Q: What is the target?

A: A DUF4369 domain-containing protein from an unclassified Chryseobacterium, possibly just one domain of it. The binder is a helical minibinder of 88 residues.

Q: Here is the target sequence: MKKILLSSMLIVSCLAFGQKIKLKDDKVYVDDKECLSYKSKVSVRNSFFTLDGKPVFYIDVIIVDSKLGVDGSYEKVSFADSEEISTTRNEYSRKAIILQLIEMGVIENCKFNPDRIKDYVKRYNQNFEKSIVRHSY

And the starting binder: SPNVRAAARVLRRLGRLIAYHARRGEDVRIARRARRLAREALRAGELIRSLNYAKIVTSVLHRSAPPDVQAILEELARRLDQIENDAD

Predicted structure:
Amino acid sequence: MKKILLSSMLIVSCLAFGQKIKLKDDKVYVDDKECLSYKSKVSVRNSFFTLDGKPVFYIDVIIVDSKLGVDGSYEKVSFADSEEISTTRNEYSRKAIILQLIEMGVIENCKFNPDRIKDYVKRYNQNFEKSIVRHSY
Amino acid sequence: SPNVRAAARVLRRLGRLIAYHARRGEDVRIARRARRLAREALRAGELIRSLNYAKIVTSVLHRSAPPDVQAILEELARRLDQIENDAD
């Protein structure tokens, strides 16, 4: 009984970290399956949609022109059906952010699960925009 | 690495486009800083951080570019996306 439970936990963990993400031709593929569509203009404004066109989340690069310079630029993840946001240092690829959303169950079997958004934000949000305001002056 | 070389080529093209904007009298301070940071990250082996700064360069230049230069910047942004996809 304990062995079976440990095996189940290990399998789930491996599947979550082993998934392959590809963004190509306005589609997001998870393990070679079309999961989402997206629109991107010069890669700093990214909108993600269900395959039937419902907006679900956004990945934006926020450009800060302050005395700290472009070093204060950050990534913002926001959601169509929630006021929750995650702001982080500008260091993640879009594929890495999508993997985080899958890990936290916001995206599960190519379906968007808004009930999991708060868990994602609790885990990954750095409140980076508030850090910049405190250090600007 | 082929991804590092591809990123370096994009950053060189962006350098020429920054010079083009500067010759037109545009304010290129943000673009120059972002490109410098992208090059520094690339030399440090931090490919994703380099691509993220390079995307800032393409975005800033795109805002004020005429349509033919906008098309070039959109192509460069697509190349940055391709490098990102290949890196993971």

Where do they meet?

A: Binder helices 2 and 3 lie against a hydrophobic patch of target V61, I63 and V70. Helices 3 and 4 also reach the target's loop around V42 and its stretch from N90 to K95. All structures and effects on binding here come from computational prediction, not measurement.

Q: The first trial changes the binder's L to A at position 37, I to R at 48 and D to N at 88. L37 rests on target V70 and D71, I48 on Y92 and S93, and D88 hydrogen-bonds to S93. Does this help or harm?

A: It harms predicted binding greatly. A37 and R48 only graze the target, and N88 loses the hydrogen bond. Loosening several contacts together probably explains it.

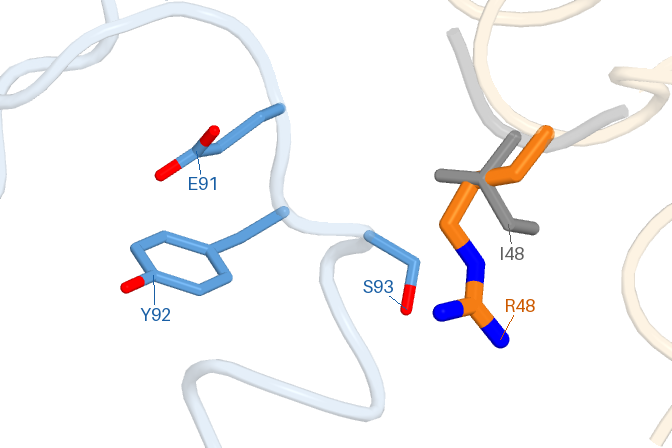
I to R at position 48 near target E91, Y92 and S93, with the old side chain gray, the new one orange and target residues blue. In every panel, a dashed line is a polar contact in that particular model; some don't hold up in repeat predictions, and the text doesn't count them.

Q: Next come E to V at position 26, R to L at 79 and D to N at 81. Only D81 holds the target, hydrogen-bonding to S43 and pairing with R94. Which way does binding move?

A: Neither way, by prediction, so the baseline stays. N81 hydrogen-bonds to target S40 and lies against R94, which may offset the lost salt bridge. The other two remain out of contact.

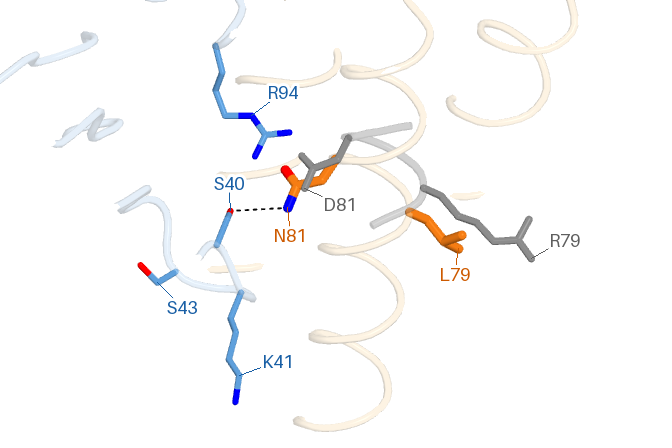
D to N at position 81 and R to L at 79, with target S40, S43 and R94.

Q: Now K to E at position 55, D to L at 81 and E to D at 84. K55 touches target S43 near the like-charged R94, with which D81 and E84 form salt bridges. Keep or drop?

A: Drop it; predicted binding suffers. E55 gains a salt bridge to R94, but L81 and the shorter D84 lose theirs along with hydrogen bonds, apparently a poor exchange.

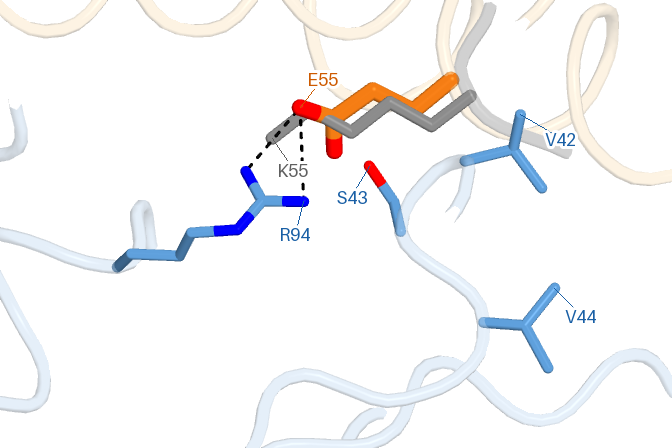
K to E at position 55, with target S43 and R94.

Q: Take I to E at position 30, E to R at 46 and S to A at 59. I30 grazes target D65 and V70, E46 has no steady partner, and S59 touches V44. Is this stronger than the baseline?

A: Yes, it is predicted stronger and becomes the baseline. E30 meets target V70 and A59 keeps V44. Binder R46 and R49 both pair with target E91, so charge complementarity may drive the gain.

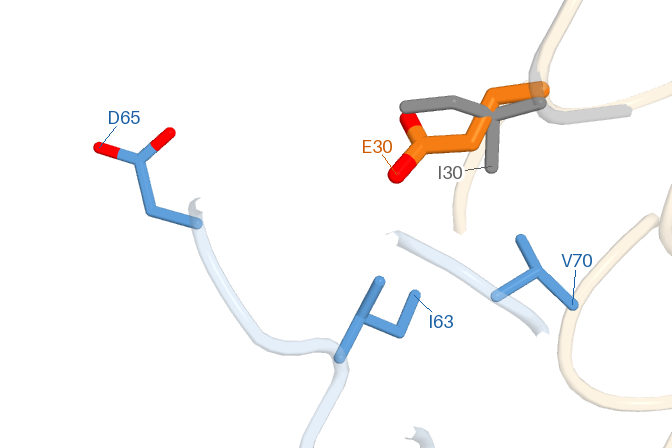
I to E at position 30, with target I63, D65 and V70.

Q: Consider R to D at position 46, I to G at 48 and H to F at 62. R46 pairs with target E91, I48 covers Y92 and S93, and H62 touches V42. Help or harm?

A: Considerable harm is predicted. F62 adds target K41, but D46 and G48 lose contact. An acid likely suits E91 poorly, and glycine has no side chain to pack.

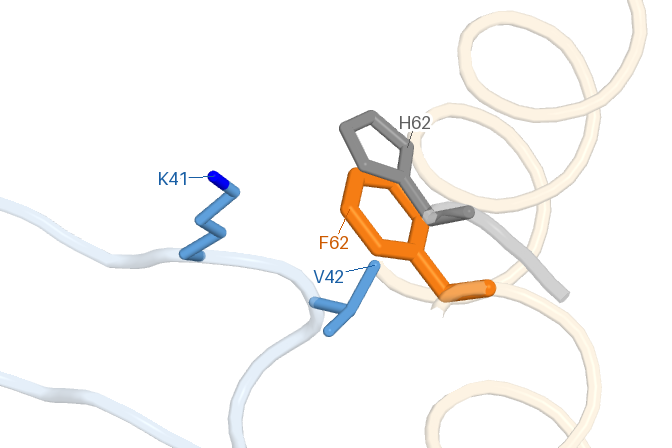
H to F at position 62, with target K41 and V42.

Q: How does binding shift with I to L at position 56, A to Q at 77 and D to E at 81? I56 sits on the target's hydrophobic patch, A77 on V42, and D81 bonds to S43 and R94.

A: Sharply downward in the prediction. Q77 and E81 hydrogen-bond to target S43 and Y38, but L56 leaves V61, and binder N52 loses its bond to the Y92 backbone. The longer side chains on helix 4 may unseat the binder.

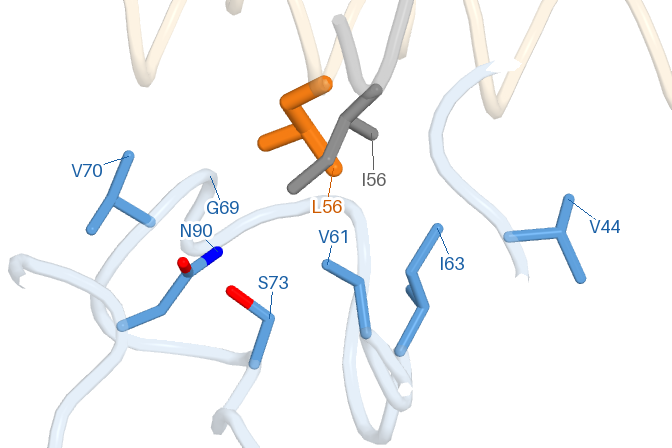
I to L at position 56, with target V61, I63 and V70.

Q: Would you keep E to H at position 30, R to I at 46 and E to Q at 84? E30 touches target V70, R46 pairs with E91, and E84 grips R94 by side chain and backbone.

A: No, modelled binding suffers. H30 keeps V70, but Q84 releases R94 and both salt bridges to E91 vanish, the likely cost of removing these charges.

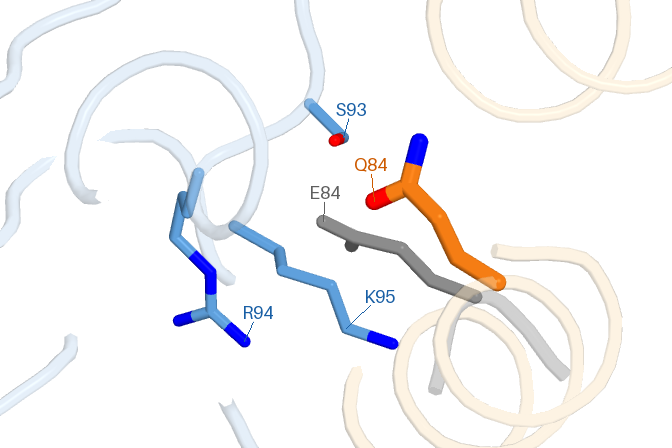
E to Q at position 84, with target S93, R94 and K95.

Q: Is the binder stronger with L to I at position 37, I to A at 48 and I to L at 56? They currently touch target D71, the Y92 and S93 pair, and the hydrophobic patch, respectively.

A: No, it is predicted equivalent, and the baseline stands. All three contacts thin, while binder Y53 gains target S73 and N90, perhaps compensating.

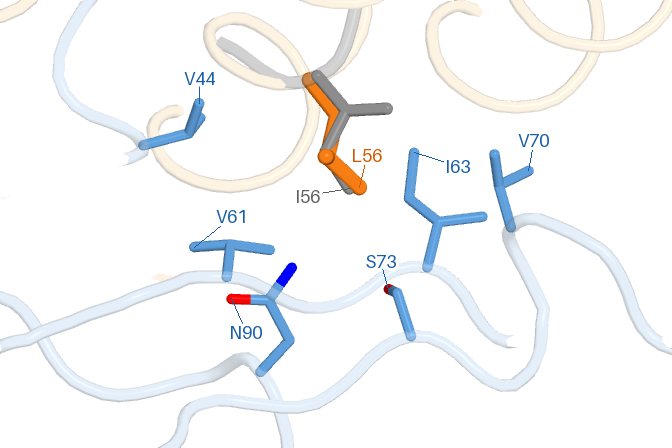
I to L at position 56, with target V61, I63, V70 and S73.

Q: Then L to R at position 37, I to G at 56 and D to N at 81. L37 touches target D71, I56 the hydrophobic patch, and D81 both S43 and R94. Tell me plainly what happens.

A: Predicted binding improves, giving a new baseline. R37 hydrogen-bonds to the target's V70 backbone, N81 bonds to S40, and binder R49 adds a salt bridge to D71. G56 hardly makes contact, but may let its neighbours settle closer. Since N81 appeared in a neutral trial, the other mutations seem likelier causes.

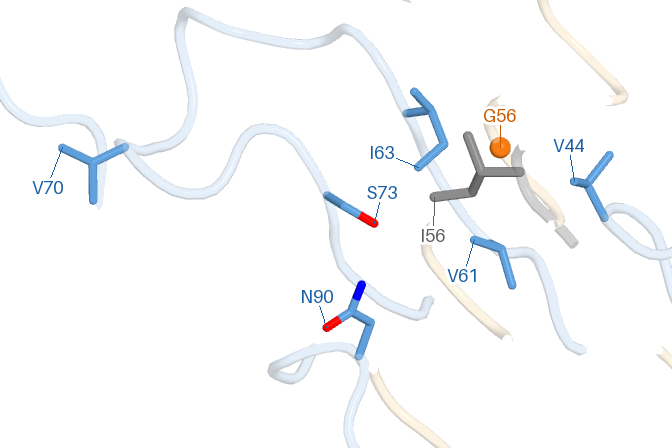
I to G at position 56, with target V44, V61, I63 and V70.

Q: What direction follows A to G at position 34, N to S at 52 and A to N at 59? A34 grazes target I63, N52 hydrogen-bonds to the N90 and Y92 backbone, and A59 touches V44.

A: Downward, as computed. G34 loses contact and N59 keeps V44. S52 still touches N90 but seems too short for those backbone bonds.

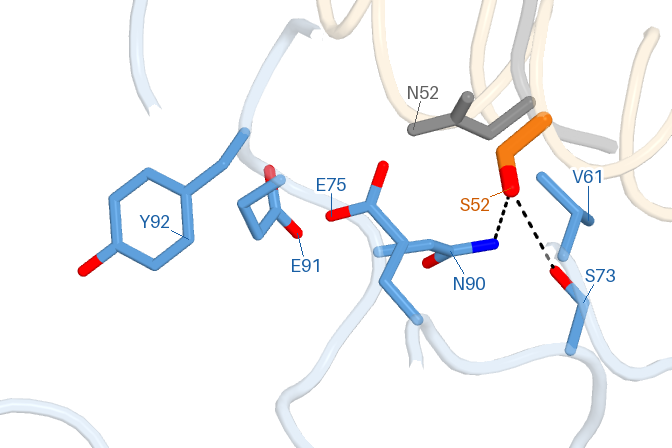
N to S at position 52, with target V61, N90 and Y92.

Q: Suppose R to Y at position 49, T to I at 58 and A to S at 77. R49 bridges target D71 and E91, while T58 grazes V42 and A77 rests on it. Worth keeping?

A: Drop it; predicted binding falls steeply. Y49 hydrogen-bonds to target R89, I58 meets V42, and S77 bonds to V42 and S43. These gains apparently cannot replace arginine's salt bridges and binder N81's lost bond to S40.

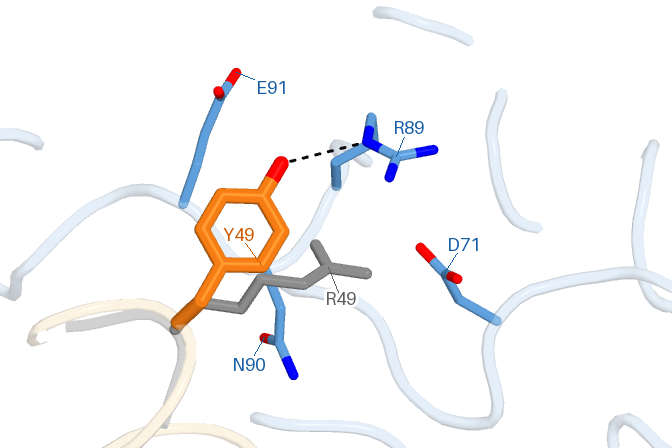
R to Y at position 49, with target D71, R89 and E91.

Q: Neither E30 nor A31 now has steady target contact. Does E to L at position 30 with A to V at 31 beat the baseline?

A: Yes, it is predicted stronger and is carried forward. L30 lies across target I63, V64 and D65, plausibly burying hydrophobic surface and removing an acid near D65. V31 stays out of contact, so any role is probably indirect.

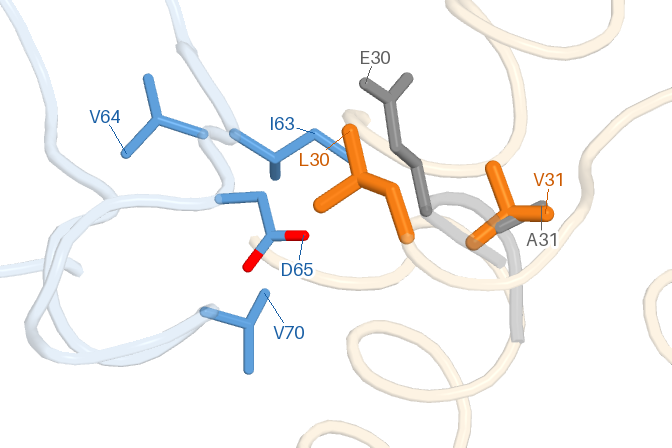
E to L at position 30 and A to V at 31, with target I63, V64 and D65.

Q: Does A to L at position 34 with A to W at 77 help? A34 grazes target I63 and V70, and A77 sits against V42 and S43.

A: It harms modelled binding. L34 reaches I63 and W77 spreads over target S40 to S43, but binder L30 loses V64 and A59 loses V44. The bulk may displace neighbouring contacts.

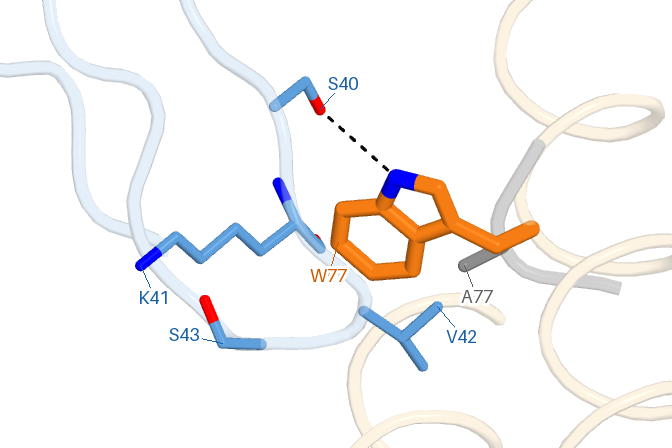
A to W at position 77, with target S40, K41, V42 and S43.

Q: What about R to D at position 49 and E to D at 84? R49 pairs with target D71 and E91, and E84 holds S93 and R94. Up or down?

A: Predicted binding deteriorates. D49 only brushes target N90, probably repelled by the acids, and binder R46 loses E91 too. D84 keeps its salt bridge but loses the packing and backbone bond.

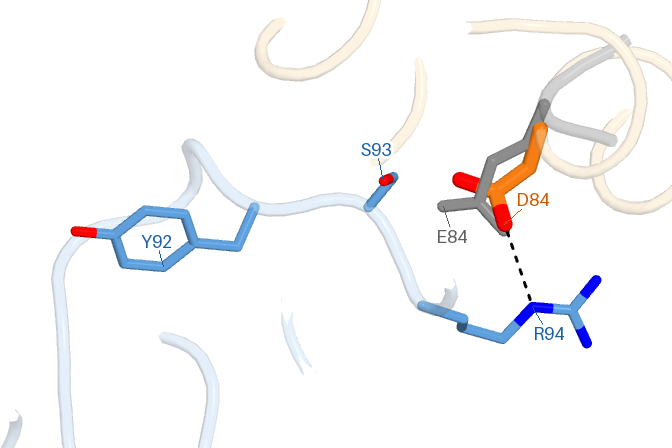
E to D at position 84, with target S93 and R94.

Q: Would you retain L to P at position 30, R to K at 49 and N to Y at 81? L30 covers target I63 to D65, R49 bridges D71 and E91, and N81 bonds to S40.

A: No, binding is expected to weaken. P30 keeps only D65 and may distort its helix. K49 loses D71 and nears the positive target R89, while Y81 moves its hydrogen bond to target N46. Any of these could contribute.

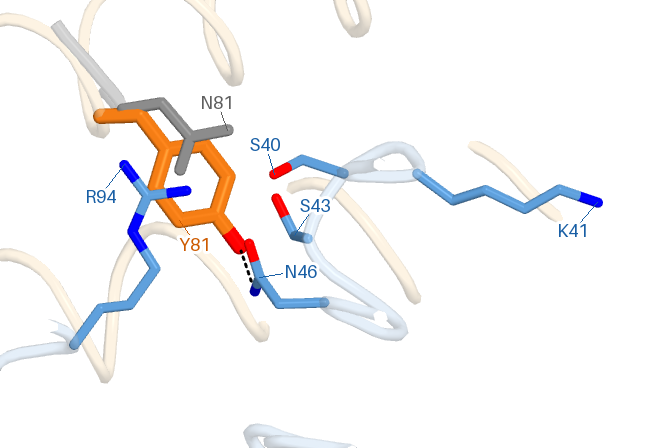
N to Y at position 81, with target S40, N46 and R94.

Q: Take P to E at position 2, K to R at 55 and N to D at 81. P2 has no steady contact, K55 touches target S43 and V61, and N81 contacts S40, S43 and R94. Stronger?

A: No, it is predicted far weaker. E2 stays clear, R55 loses its packing but remains near R94, and D81 pairs with R94 while releasing S40 and S43. Aspartate served earlier baselines, so R55 is suspect, though not isolated.

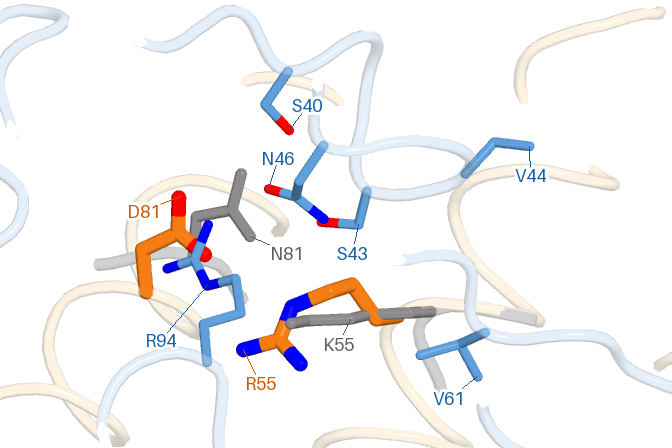
K to R at position 55 and N to D at 81, with target S40, S43, V61 and R94.

Q: Which design is best overall?

A: The one from trial 12, predicted to bind far better than the start. It carries L30, V31, R37, R46, G56, A59 and N81.

Its sequence is: SPNVRAAARVLRRLGRLIAYHARRGEDVRLVRRARRRAREALRAGRLIRSLNYAKGVTAVLHRSAPPDVQAILEELARRLNQIENDAD

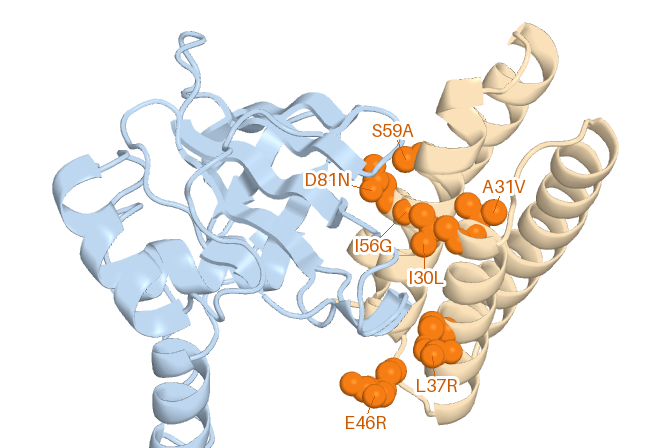
The final complex, with the target pale blue, the binder pale orange and side chains that differ from the start as orange spheres.

Q: What does this target want from a binder?

A: The predictions favor arginines at binder positions 33, 37, 46 and 49, facing target D65, D71 and E91. They favor leucine at 30 on target I63 and V64, and tyrosine at 53 on V70. Binder N52 suits the target's Y92 backbone, N81 suits S40, and E84 and N85 hold R94 and K95. Position 56 can do without a side chain.

Mutations came in groups, so individual credit is uncertain. Still, the predictions argue against acids at 46 and 49, shortening 52 or 84, replacing K55, and adding bulk at 34, 77 or 81.